User: The target is a winged helix-turn-helix transcriptional regulator from Actinomycetota.

Target sequence: MDSFLNLPSPDYDADDILVVSDSEQLRALADDARRRIVAILRERAATTTELAEAVGLAKGTVAHHLKVLEGAGLVKVVRTRRVRALTESFYGRVARLFVIKSTDDYSNMRIRLSPADAAAFQRRLDRLARDVQAAAVLKGEEYEFMATLYPTGDFT

Starting minibinder: SLEEEAEELQEELEKALRKMKRIYKRESKGLSEEEKKRLHERLSKEFMEEVEDLVEEFGFEELQ

Here is the predicted structure of the unmutated complex.
């Protein structure tokens, strides 16, 4: 039953490889916290509480991230544990290896900005998005546009 | 398109995986458990090298 992926074998079943191309999946992976969560799940299944401890975020924030990842089809509940009247879910990846289109460093960077600069850049991103949409034509090659700027909540 | 590139890469990666599975099935017959483990390790290294090459050729990257 061994895979040839030469990766740590997680304690749950998953597909071998997923090449990510869906826009919803790309958006879900455009967040540093969600990438951290997905990285942890490569090695083992984990509950919301365990993930919250590992990434240094509140449980409710991690629960939201897991909902986004699950809705995009990137993670799944791989087992459950009953504790009295409650059911605790363990999450895992849908595939052991994710492969994603390479981007320039500018499109996925972590930087520190003053609040004023962050607001100014967000307005410029919003304007760019409107300009792209306004340039749409009825016929031509289809493109997907993704850009975001958001505070990450510093773990370190 | 990105979707076409991703579908093509997915197919190439799956082909490479199927090749390794076929080789392992054929070559592991009659081997001891120690020999099977070493064969699997060698094929896994070869597979991951091919994955790295294909992913780079298509302009993709492995997500940690």
């Amino acid at each position: 039953m061994d895979s040839f992926l030469n990766l740590p074998s997680p304690d749950y079943d998953a597909d071998d490889i997923l090449v990510v191309s869906d826009s919803e999946q790309l958006r879900a992976l455009a967040d540093d916290a969600r990438r951290r969560i997905v990285a942890i799940l490569r090695e083992r299944a984990a509950t919301t509480t365990e993930l919250a401890e590992a990434v240094g975020l509140a449980k409710g924030t991690v629960a939201h991230h897991l909902k986004v990842l699950e809705g995009a089809g990137l993670v799944k509940v791989v087992r459950t544990r009953r504790v009295r009247a409650l059911t605790e879910s363990f999450y895992g990846r849908v595939a052991r290896l994710f492969v994603i289109k390479s981007t320039d460093d500018y499109s996925n960077m972590r930087i520190r900005l003053s609040p004023a600069d962050a607001a100014a850049f967000q307005r410029r991103l919003d304007r760019l998005a409107r300009d792209v949409q306004a340039a749409a034509v009825l016929k031509g090659e289809e493109y997907e546009f993704m850009a975001t700027l958001y505070p990450t909540g510093d773990f370190t | 398109s990105l979707e076409e590139e991703a579908e093509e890469l997915q197919e190439e990666l799956e082909k490479a995986l199927r090749k390794m599975k076929r080789i392992y099935k054929r070559e592991s017959k009659g081997l001891s458990e120690e020999e099977k483990k070493r064969l699997h390790e060698r094929l896994s290294k070869e597979f991951m090298e091919e994955v790295e090459d294909l992913v780079e050729e298509f302009g993709f990257e492995e997500l940690q």

The structures and binding effects are all predictions and may be mistaken.

What happens when the binder takes Glu3 to Ala and Ala6 to Met together?

Advisor: Predicted affinity decreases. Position 3 gives up a faint contact with target Ser21, while Met6 keeps alanine's contact there and also reaches Val19. Binder Gln10 loses its hydrogen bonds to the backbone of target Ile17 and Val19, and binder Leu17 leaves Asp16. Methionine may shift the first helix, but neither mutation can be blamed separately. The starting design remains the reference.

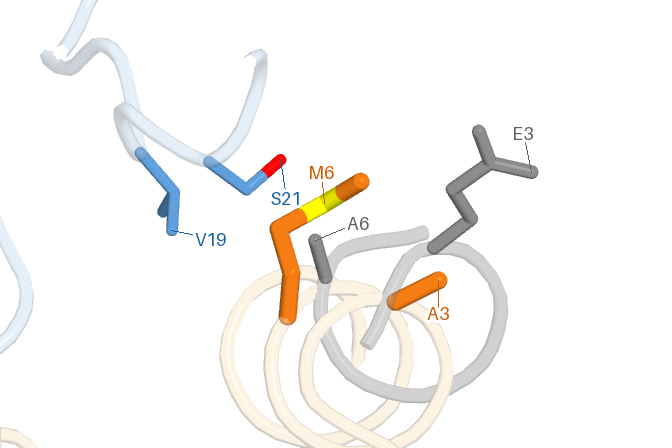
Glu3 to Ala and Ala6 to Met near target Val19 and Ser21, with old side chains gray, new ones orange and target residues blue. Here and below, any dashes link polar atoms that lie close in one sampled model; some don't hold up in repeat predictions, and the text doesn't count them.

User: What about Leu13 to Phe?

Advisor: This is expected to help, and the mutant becomes the reference. In the first helix, leucine meets only target Ile17, whereas the ring also covers Val19 and Val99. Binder Val51 gains contact with Ile17 too. Fuller coverage of this hydrophobic patch probably outweighs the loss of Gln10's hydrogen bonds and Ala6's contact with target Ser21.

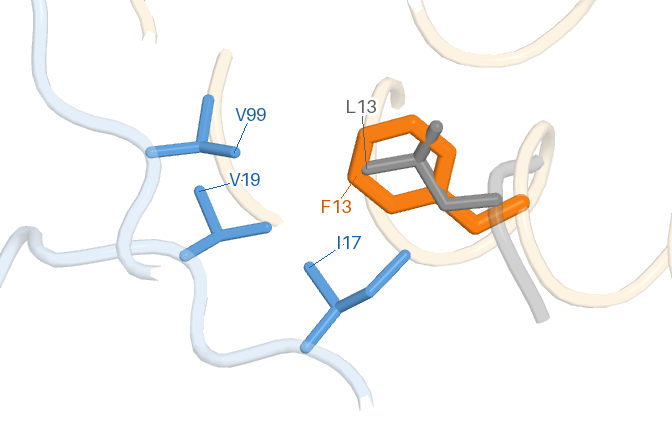
Leu13 to Phe beside target Ile17, Val19 and Val99.

User: And Gln64 to Pro, at the binder's C-terminus?

Advisor: Predicted affinity holds steady, so the reference stays. Proline cannot make glutamine's hydrogen bond to target Arg42, but the backbone bond to Arg93 survives. The side-chain bond apparently adds little.

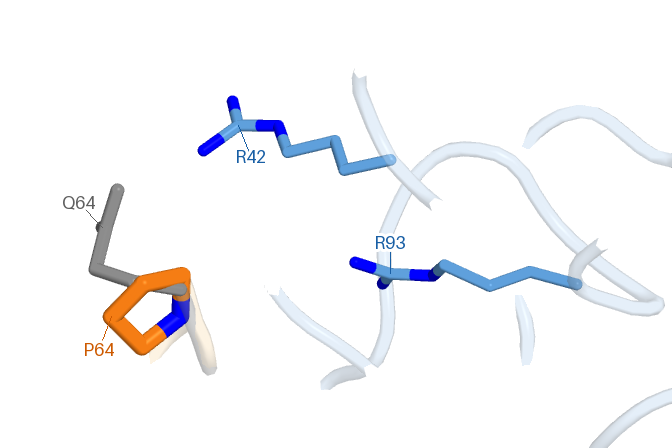
Gln64 to Pro with target Arg42 and Arg93.

User: Next door, what does Leu63 to Ile do?

Advisor: It is expected to make no real difference and is not kept. Isoleucine preserves the contacts with target Leu29 and Phe98, including the backbone pairing with Phe98, and adds Arg35 and Ile100. Either hydrophobic shape seems to serve.

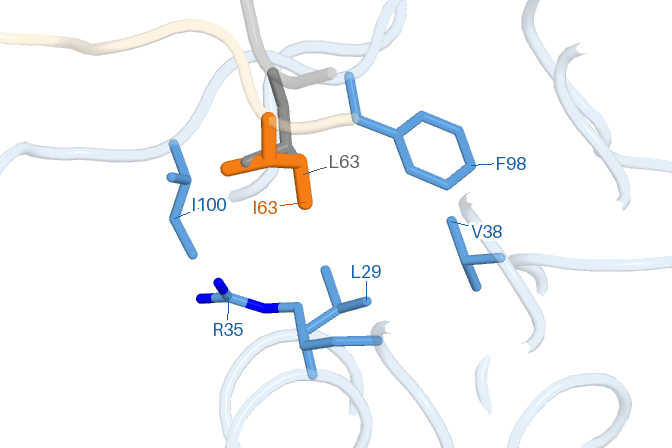
Leu63 to Ile among target Leu29, Arg35, Val38, Phe98 and Ile100.

User: How do Glu3 to Lys and Phe47 to Tyr fare together?

Advisor: Predicted affinity increases, and both enter the reference. Lys3 only grazes target Ser21, as glutamate does. Tyr47, in the second helix, lies against target Phe4 and Leu5 just like phenylalanine, while binder Leu17 loses touch with Phe4. These contacts do not explain the gain, which could come from either mutation or both.

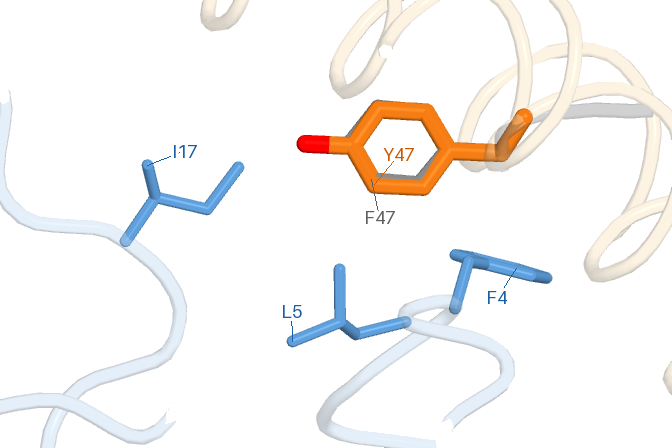
Phe47 to Tyr beside target Phe4, Leu5 and Ile17.

User: Does Lys25 to Glu matter?

Advisor: Predicted affinity is essentially unchanged, and Lys25 stays. Neither residue at this first-helix position has a lasting target contact, which probably explains why the charge can be reversed. Binder Leu17 returns to target Phe4 without evident benefit.

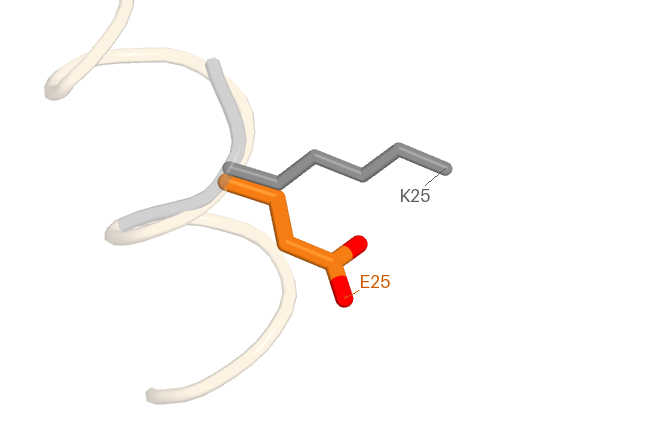
Ser44's distant neighbour in the sequence aside, Lys25 to Glu is shown with no target residue near enough to draw.

User: What about Ser44 to Arg?

Advisor: That is expected to hurt, so serine stays. In the second helix, Ser44 nestles against target Phe4 and hydrogen-bonds to its backbone; arginine touches Leu5 instead. Binder His40 also loses its bond to the backbone of Ser3, Tyr47 leaves Phe4, and Met48 leaves Asn6. The long side chain likely displaces the target's N-terminal loop, and a new salt bridge from binder Glu62 to target Arg42 does not compensate.

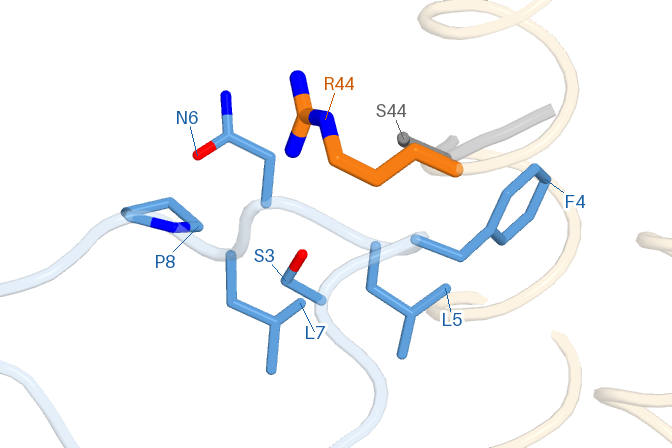
Ser44 to Arg along the target loop from Ser3 to Pro8.

User: And Tyr47 to Lys?

Advisor: Predicted affinity decreases sharply, and the reference keeps tyrosine. Lysine still reaches target Phe4 but loses Leu5, while binder Ala6 regains Ser21. Phenylalanine and tyrosine each cover both loop residues, so the likely cost is replacing a broad ring with a thin, charged chain on a hydrophobic surface.

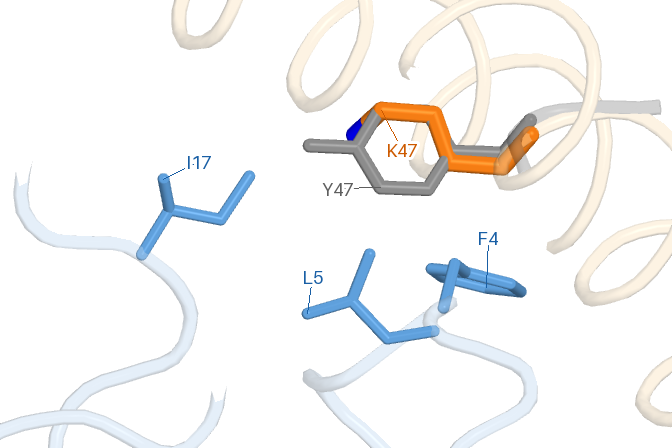
Tyr47 to Lys with target Phe4, Leu5 and Ile17.

User: What does Gln10 to Ala do?

Advisor: The expected effect is neutral, leaving the reference as it is. Glutamine, already without its early hydrogen bonds, only brushes target Val19, and alanine does the same, so there seems little to lose. Elsewhere, binder Ala6 gains target Ser21 and Met48 loses Leu7.

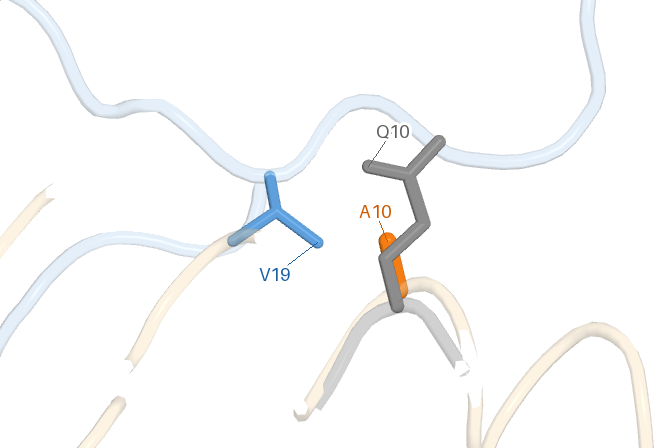
Gln10 to Ala near target Val19.

User: How about Leu43 to Ile?

Advisor: Predicted affinity stays level, and leucine is retained. Both side chains rest against target Phe4 from the second helix, suggesting that a hydrophobic surface matters more here than where it branches.

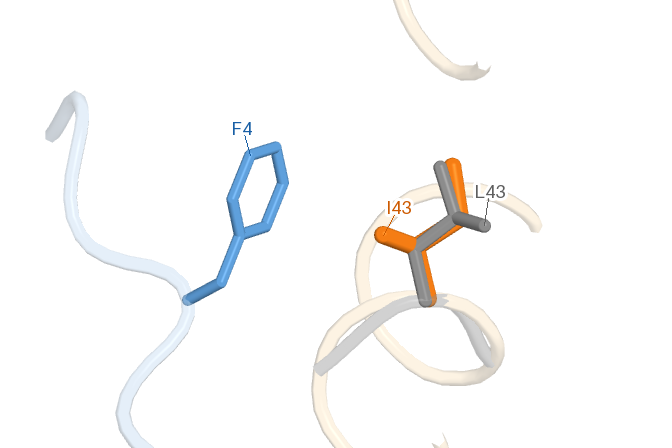
Leu43 to Ile beside target Phe4, with the old binder superimposed on the new pose.

User: Suppose Glu62 to Val is combined with Gln64 to Pro?

Advisor: The pair is expected neither to help nor to hurt, and is not adopted. In the binder's short strand, Glu62 leans on target Leu97, while valine only skims Leu97, Phe98 and Val99. Pro64 keeps the backbone bond to Arg93. Binder Leu63 adds Ile100 and Leu17 regains Phe4. Since proline alone is also neutral, the side chain at 62 probably contributes little.

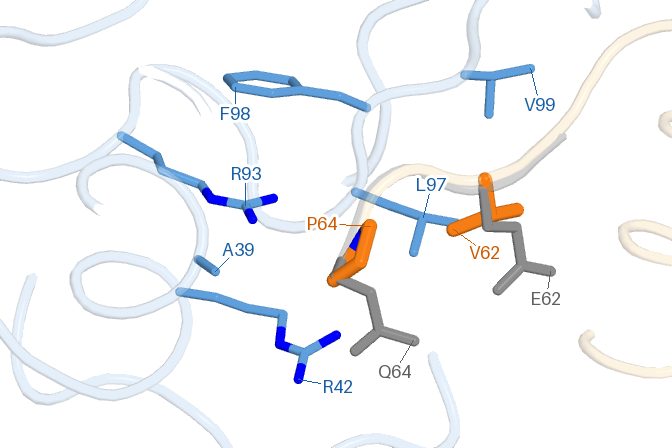
Glu62 to Val and Gln64 to Pro near target Ala39, Arg42, Arg93, Leu97, Phe98 and Val99.

User: What about Lys45 to Glu?

Advisor: There is no appreciable change in predicted affinity, so the reference stands. Either residue makes only glancing contact with target Asn6, and this edge of the second helix seems indifferent to the sign of the charge.

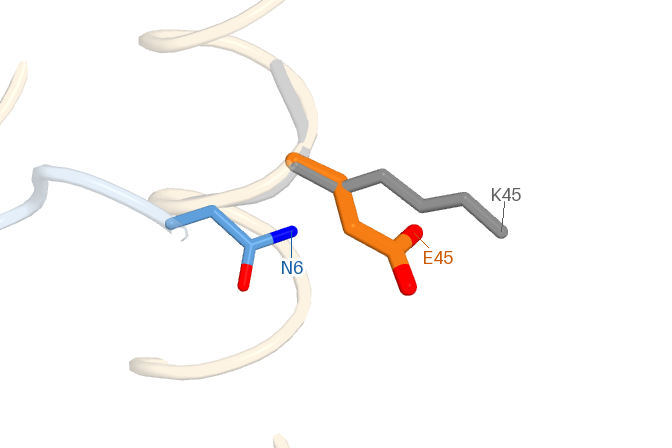
Lys45 to Glu near target Asn6.

User: And Leu9 to Tyr?

Advisor: It is expected to hurt badly, and Leu9 stays. Tyrosine still contacts target Val19, but binder Leu2 leaves Ser21 and Lys101, and Glu5 loses its salt bridge to Lys101. The bulkier ring may pry the start of the first helix away. Binder Gln10 recovers its hydrogen bonds to the target backbone and Tyr47 gains one to Asp16, yet these do not rescue the mutant.

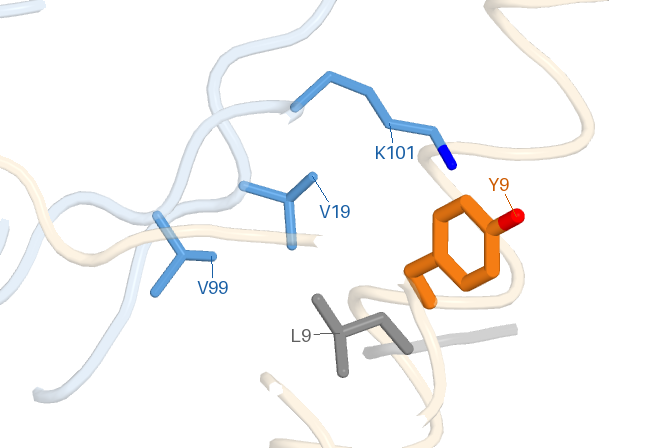
Leu9 to Tyr with target Val19, Val99 and Lys101.

User: What if Gln10 to Ala and Leu63 to Ile come together?

Advisor: Predicted affinity is about the same, and neither is carried forward. Position 10 remains barely in reach of target Val19, while Ile63 again adds Arg35 and Ile100 to leucine's contacts. Each is neutral alone, and combining them reveals no hidden benefit.

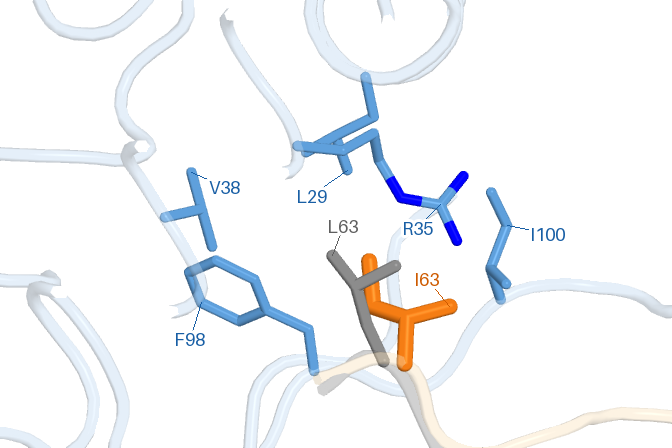
Leu63 to Ile with target Leu29, Arg35, Val38, Phe98 and Ile100.

User: How does Met20 to Glu fare?

Advisor: Little change is expected, so methionine stays. Glutamate keeps this first-helix contact with target Phe4, perhaps through the nonpolar part of its side chain, while binder Ala6 and Leu17 regain Ser21 and Phe4 respectively. Evidently not every neighbour of Phe4 must be hydrophobic.

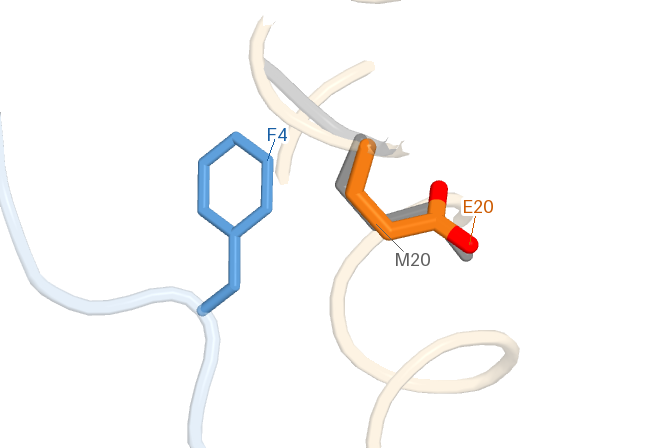
Met20 to Glu beside target Phe4.

User: And Leu63 to Arg?

Advisor: Predicted affinity decreases, and leucine is kept. Arginine preserves the contact and backbone pairing with target Phe98, but loses Leu29 and brings a positive charge close to Arg35. Binder Gln64 loses its backbone bond to Arg93, though Ala6 and Leu17 regain Ser21 and Phe4. Given that isoleucine is tolerated, charge repulsion and lost hydrophobic contact are the likely causes.

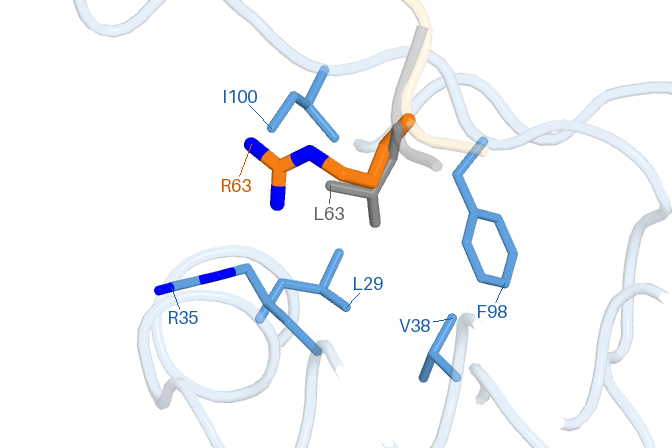
Leu63 to Arg among target Leu29, Arg35, Val38, Phe98 and Ile100.

User: Which design comes out best overall?

Advisor: The reference carrying Glu3 to Lys, Leu13 to Phe and Phe47 to Tyr. Its predicted affinity is higher than the starting design's, and its interface is modelled with confidence.

Final sequence: SLKEEAEELQEEFEKALRKMKRIYKRESKGLSEEEKKRLHERLSKEYMEEVEDLVEEFGFEELQ

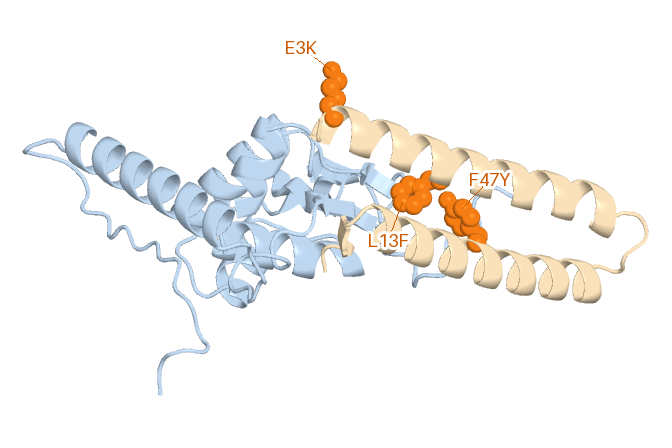
The final complex, with the target pale blue, the binder pale orange and the side chains that differ from the start as orange spheres.

User: What does this target want from a binder?

Advisor: The predictions favor hydrophobic coverage of the target's Ile17, Val19 and Val99, supplied by binder Leu9, Phe13, Val51, Val55 and Phe60. Size is specific to each position: phenylalanine beats leucine at 13, but tyrosine is far worse than leucine at 9, where it comes with loss of the Glu5 salt bridge to target Lys101.

Around the target's Phe4 and Leu5, they favor an aromatic ring at binder position 47 and a small hydrogen-bonding serine at 44, with leucine or isoleucine at 43. Binder Tyr24 and His40 also meet Phe4, though neither is varied.

The binder's tail pairs its backbone with target Phe98, Ile100 and Ser102, and does best with leucine or isoleucine at 63, beside target Leu29. Binder positions 10, 20, 25, 45, 62 and 64 tolerate the substitutions tried. The changes to avoid are extra bulk at 9, a long side chain at 44, lysine in place of the ring at 47, and positive charge at 63 near target Arg35.